User: The target is a DUF1795 domain-containing protein from Pseudomonas, possibly just one domain of it. What site does it offer this 64-residue minibinder?

Target: MFNARVTSSDLLRLKLPVPSTEVLEEIHSLEGTKLTSSIERATAGDAQSKIYLQGIFFSVLPVVNERLATAHLAPASIPLLVAIGRTEGPIFAKALKRWVDNGCPENDDAGYLRRAYDKAMLSNINCPTTSNAAPAANDSANAPLDVYEPDSGIDEPQKQQSGKNYVNRHVYGGKVAVCFSADQTRNKEHTIRIEAAVSSGDRSYNWDDKIAIQLSPRELPSFLATLLQIQSKFEGKGHGAQNEKWFVLEVQPGKVFLSMNAKGVASRSLPIGPGDCYQVITLVMEQMLKNAPFLTADTLLSLVKRTGLMAKP

Starting binder: MDDDEAMREIWEVFFRRATEAQLDEQDDVIDRADLDDIAELLSRDDLDDDDIIQELLRRARERQ

Here is the predicted structure of the unmutated complex.
Amino acid sequence: MFNARVTSSDLLRLKLPVPSTEVLEEIHSLEGTKLTSSIERATAGDAQSKIYLQGIFFSVLPVVNERLATAHLAPASIPLLVAIGRTEGPIFAKALKRWVDNGCPENDDAGYLRRAYDKAMLSNINCPTTSNAAPAANDSANAPLDVYEPDSGIDEPQKQQSGKNYVNRHVYGGKVAVCFSADQTRNKEHTIRIEAAVSSGDRSYNWDDKIAIQLSPRELPSFLATLLQIQSKFEGKGHGAQNEKWFVLEVQPGKVFLSMNAKGVASRSLPIGPGDCYQVITLVMEQMLKNAPFLTADTLLSLVKRTGLMAKP
Amino acid sequence: MDDDEAMREIWEVFFRRATEAQLDEQDDVIDRADLDDIAELLSRDDLDDDDIIQELLRRARERQ
């Protein structure tokens, strides 16, 4: 017998995502006794039943539709996501993440995602569901293989790594590469993210082992003031759950020097030359203006100059 | 944040920002994590998703 509160408690004990009551009731209307029996078996330790549940409950996470939107695809309905999760298990959500994070390349992930959609569309048609999932919902017209380039007029380098940091600037220093990207805090304030990776040889960099710091919005004025050489140095301290990460930005002759640091890790440092500084400055200013859209660029720079003068010892 | 919301949100965090290697570890990490720890980290407005993931990984490694 289905009970949404009991089912949510069972999912929590299984350490699975717990959707809203409304979504959970919709999943039960689609899966019926298969849902409840799979929960019983997974609780008893059955691995295949847990894989089925992971498939369902990972696929309906809000981040899945956010990734589709990042790829400029229409959001998928809950019945479609459930059909995908039932068929593909937990690997669908992981493949979608990887594909979008890499900028939606035409690769094996794109092929897989298309085949998963095709299977789910066929399964959804033959499924005894109360859904009005008409074939005219344009799911096929917005399949991952129909991913189009952004039409914003931005250059080809606007390839996406993930939905939130698709606007980025790379700086290369030989042994270290740094990426500056537009980002948002969990409170939806605009900021930048700085990621530093060490060379893995052959002009490639190990981005899986990076130092990543999201600047707080309060750090942006001093960060910009230092790039503009109003302030000679800025240290962004106290990053990470244990304050184990920090960066240092310092004006030097003809450049601005960036050092990205983590406890127990060798410093990842490089010079930022004038051309790269210009690119980073514009990124930071854009984010700051999004936080205060009533300001002009001139007024913003005046405020940054004032805060830079306040930071003098 | 209630337990149901925290569990959903931590999976959102992993799917948003975890590297491929971190995703391979995510079941063990979340399985070992105390719900109070998950809720604590999610409530800190000074942490981004990467920070939360790295701290949960660190705590999981220390428990071994």

Model: The site has a hydrophobic stretch, including Leu12, Val18, Phe58 and Leu61, and a largely basic region around Arg186, Arg193 and Lys245. The binder's first helix lies along the former, while its fourth helix and the preceding loop meet the latter. All structures and binding effects here are computed predictions, not measurements.

User: Each step is compared with the best design so far, the incumbent. Does mutating aspartate 4 to proline and isoleucine 30 to leucine gain or lose affinity?

Model: It loses predicted affinity, so the starting design stays. Position 4 in the first helix still touches target Val18, and position 30 in the second keeps its backbone hydrogen bond to target Lys15. Nearby, Asp3 and Arg8 stop packing against target Leu12 and Val18, though other contacts form. Proline may disturb the helix's start, but neither mutation is isolated.

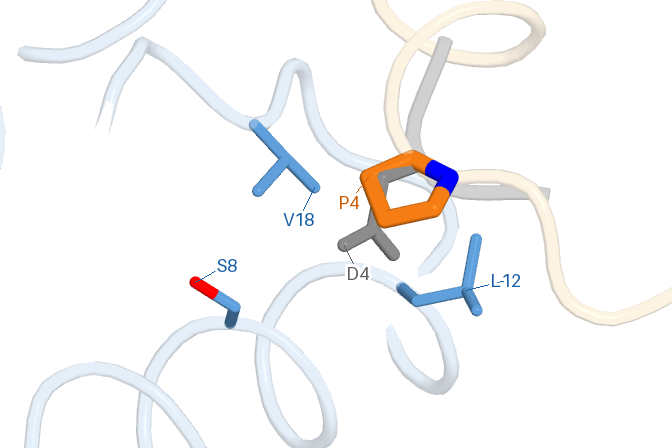
Aspartate 4 to proline, with the old side chain gray, the new one orange, and target Ser8, Leu12 and Val18 blue. These views use one predicted model apiece and draw its polar contacts as dashes; some don't hold up in repeat predictions, and the text doesn't count them.

User: Is aspartate 3 to glutamine favourable or unfavourable for binding?

Model: Neither; it looks neutral in the prediction and is not kept. Both side chains rest against target Leu12, a contact that apparently needs no charge.

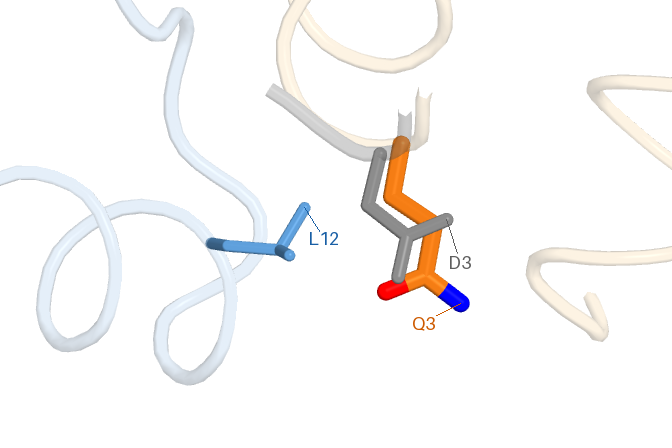
Aspartate 3 to glutamine beside target Leu12.

User: Does arginine 17 to methionine make a stronger or weaker binder?

Model: A far weaker one, by prediction, and it is dropped. Arg17 ends the first helix, forming a salt bridge with target Asp183 and lying against target Arg193 despite their like charges. The variant cannot be placed reliably on the target. Methionine is long but uncharged, so losing the bridge is a plausible cause.

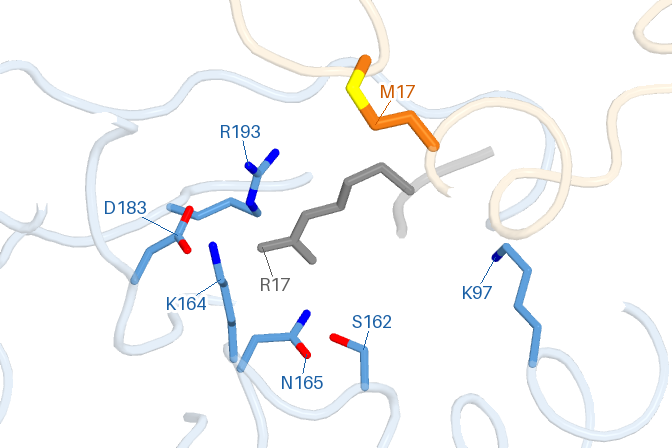
Arginine 17 to methionine, laid onto the earlier pose near target Asp183 and Arg193.

User: If we change aspartate 45 to glutamate and aspartate 48 to serine, do we lose affinity?

Model: Yes, predicted affinity falls sharply, and the incumbent stands. In the loop before the fourth helix, Asp45 only grazes target Asn187, whereas Asp48 pairs with target Arg193 and touches Gln214. No dependable bound arrangement emerges for the variant. Serine cannot replace that charge pairing, which makes it the likelier culprit.

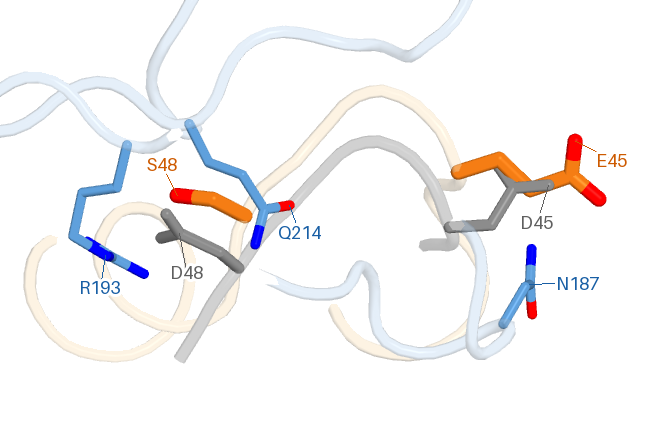
Aspartate 45 to glutamate and aspartate 48 to serine, overlaid on the earlier pose with target Asn187, Arg193 and Gln214.

User: Does arginine 8 to glutamine, with aspartate 48 to serine, gain or lose affinity?

Model: It is predicted to lose a great deal and is discarded. Arg8 in the first helix touches target Val18 and hydrogen-bonds to its backbone, but the variant's placement is too uncertain to show what survives. Two large losses now share Ser48, pointing toward the missing bridge to target Arg193.

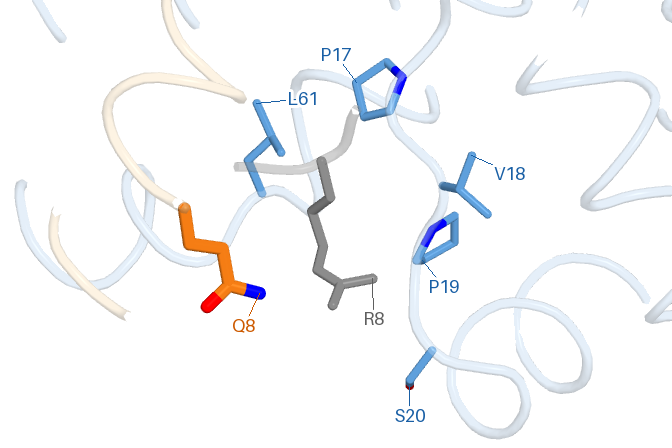
Arginine 8 to glutamine, overlaid on the earlier pose by target Pro17, Val18 and Pro19.

User: Is leucine 35 to methionine favourable or unfavourable?

Model: Neither; computed binding is about level, and leucine stays. Either residue reaches from the third helix to target Leu12, as suits two hydrophobic side chains of similar size.

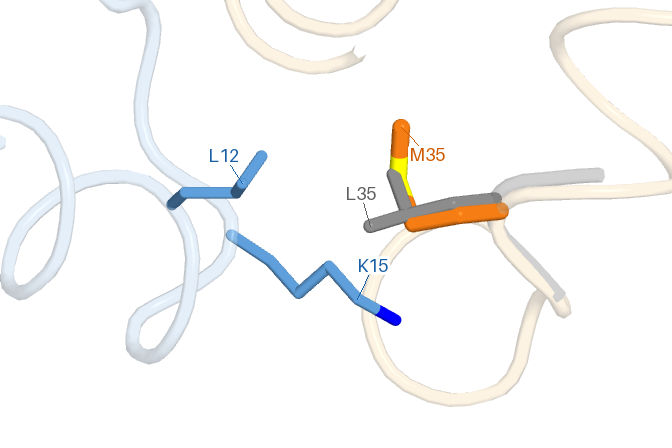
Leucine 35 to methionine near target Leu12 and Lys15.

User: Is the binder stronger or weaker with glutamate 9 to aspartate and arginine 16 to isoleucine?

Model: Much weaker in the model, so neither first-helix mutation is kept. Position 9 loses a faint contact with target Arg186. Ile16 touches target Val63, but the backbone hydrogen bond to target Arg67 disappears. Binder Trp11 also leaves target Leu61, and Glu12 loses its bond to the Val63 backbone. Both replacements favor helices less than the originals, so the helix may sit differently.

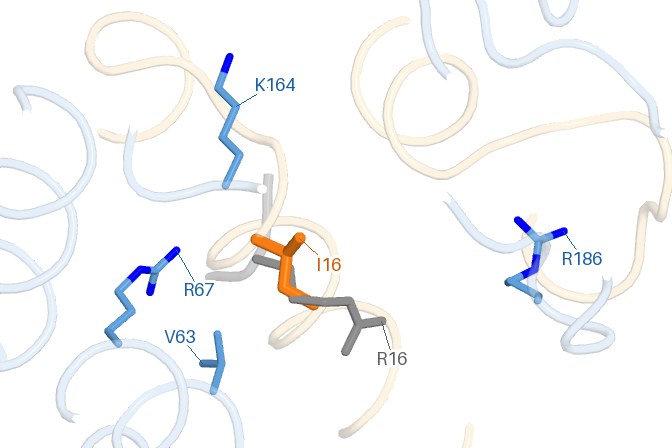
Arginine 16 to isoleucine among target Val63, Arg67 and Arg186.

User: If we mutate arginine 8 to glutamine and alanine 21 to lysine, do we lose affinity?

Model: No, we gain predicted affinity, and this becomes the incumbent. Gln8 preserves both the packing and the hydrogen bond at target Val18. In the second helix, Ala21 has no lasting contact, while Lys21 reaches target Asp208, whose opposite charge may suit it. Neither mutation can take sole credit, but Gln8 now looks less responsible for the earlier loss alongside Ser48.

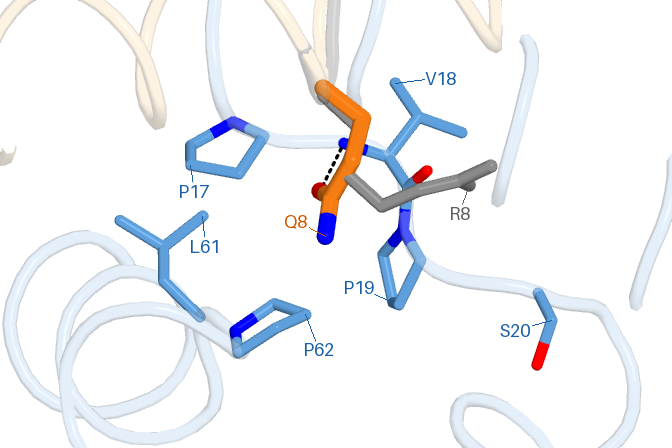
Arginine 8 to glutamine beside target Pro17, Val18 and Leu61.

User: Does glutamine 26 to leucine gain or lose affinity?

Model: It gains affinity in the prediction and is carried forward. The contacts do not explain why: Gln26 only brushes target Phe58 and Lys94, Leu26 makes no persistent contact, and a few contacts elsewhere vanish. Leucine might stabilize the second helix or the binder's core.

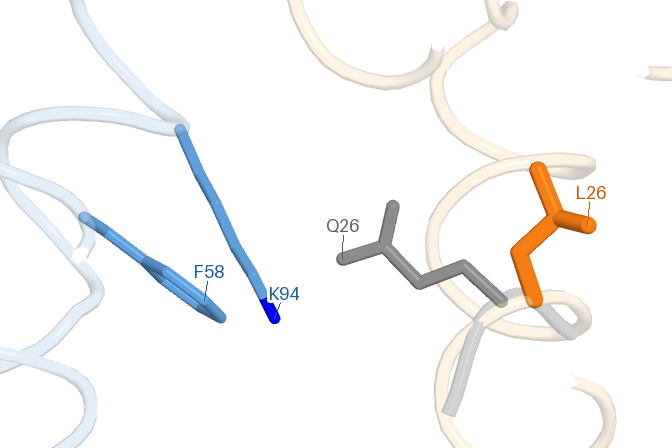
Glutamine 26 to leucine with target Phe58 and Lys94.

User: Is phenylalanine 15 to leucine favourable or unfavourable?

Model: Unfavourable for predicted binding, so phenylalanine remains. From the first helix, its ring spans target Phe58, Leu61, Ala93 and Lys94. Leucine keeps the first two and the backbone bond to target Arg67 but misses the other two, and binder Trp11 loses touch with Leu61. The smaller side chain seems to underfill this patch.

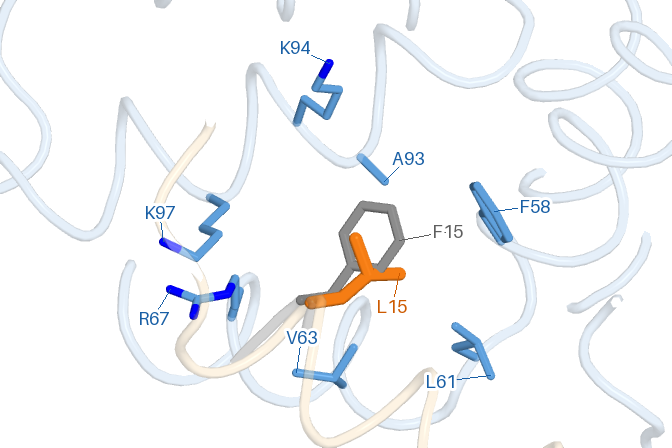
Phenylalanine 15 to leucine amid target Phe58, Leu61, Ala93 and Lys94.

User: Does aspartate 45 to glutamate alone give a stronger or weaker binder?

Model: Neither; it is modelled about on par with the incumbent, which stays. Asp45 has no stable contact here, while the longer glutamate hydrogen-bonds to target Asn187 without evident benefit. This further implicates Ser48 in their joint loss, although the background has since changed.

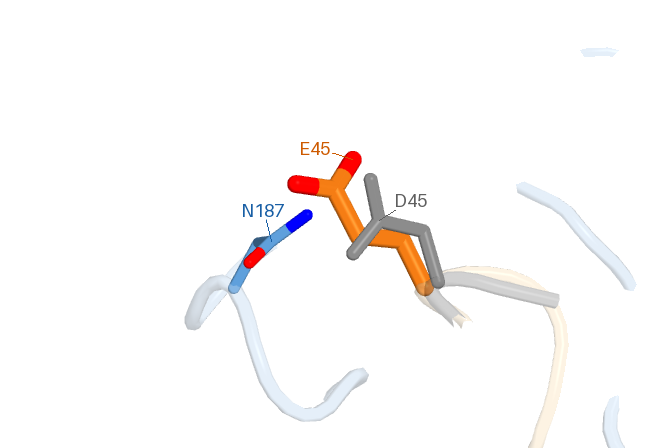
Aspartate 45 to glutamate next to target Asn187.

User: With alanine 33 to valine and aspartate 48 to serine, do we lose affinity?

Model: Yes, computed affinity falls, and both are dropped. Loop position 33 keeps its backbone bond to target Lys15. Ser48 still touches target Gln214, but the bridge to Arg193 is gone, as is the one between binder Arg17 and target Asp183. That fits a need for negative charge at 48, though valine may contribute.

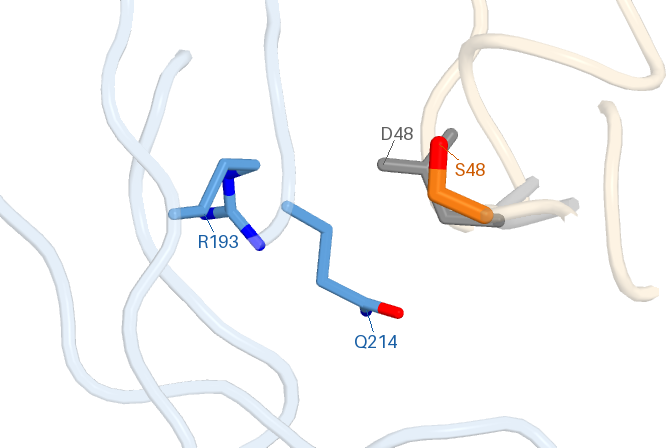
Aspartate 48 to serine facing target Arg193 and Gln214.

User: Does aspartate 27 to proline, with leucine 35 to valine, gain or lose affinity?

Model: Neither; predicted affinity is conserved, and the incumbent is unchanged. Pro27 gives up a marginal contact between the second helix and target Gln54, while Val35 retains target Leu12 and adds Lys15. Both seem tolerated, even proline in a helix, although opposing effects could cancel.

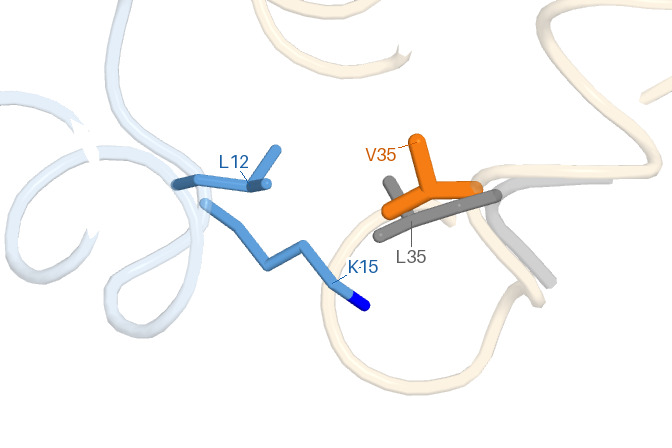
Leucine 35 to valine beside target Leu12 and Lys15.

User: Is alanine 33 to threonine, with aspartate 48 to glutamate, favourable or unfavourable?

Model: Neither; the pair is predicted to be neutral and is not adopted. Thr33 keeps the backbone bond to target Lys15. Glu48 holds both the Arg193 bridge and the Gln214 contact, though binder Asp49 loses its bridge to target Arg186. Set against the serine variants, this suggests that charge matters more than length at 48.

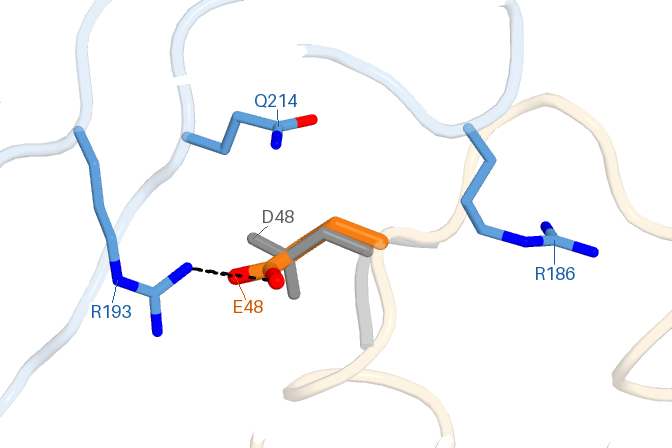
Aspartate 48 to glutamate with target Arg186, Arg193 and Gln214.

User: Which design is best overall?

Model: The one carrying arginine 8 to glutamine, alanine 21 to lysine and glutamine 26 to leucine. It is predicted to bind better than the start, with a confidently modelled interface.

Its sequence: MDDDEAMQEIWEVFFRRATEKQLDELDDVIDRADLDDIAELLSRDDLDDDDIIQELLRRARERQ

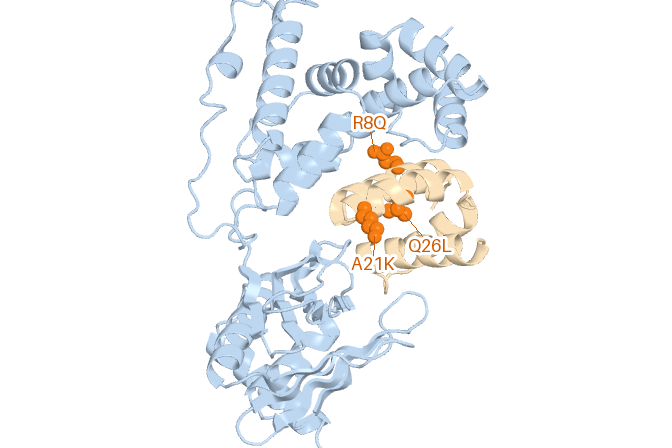
The whole final complex, with the target pale blue, the binder pale orange and the mutated side chains as orange spheres.

User: What does this target want from a binder?

Model: The predictions favor a first helix with large hydrophobic side chains, particularly Phe15 against target Phe58 and Leu61. Binder Met7 and Trp11 extend that face, though neither is varied. They also favor complementary charges: Arg17 for target Asp183, and an acid at 48 for target Arg193, followed by aspartates at 49 to 51 facing the basic region.

In the binder, Gln8 with Lys21 is favored as a pair, and Leu26 seems to help indirectly. Positions 3 and 45 allow some latitude, and 35 accepts several hydrophobic residues. The predictions argue against shrinking Phe15, removing the charge at 17 or 48, and the combinations of Pro4 with Leu30 and Asp9 with Ile16.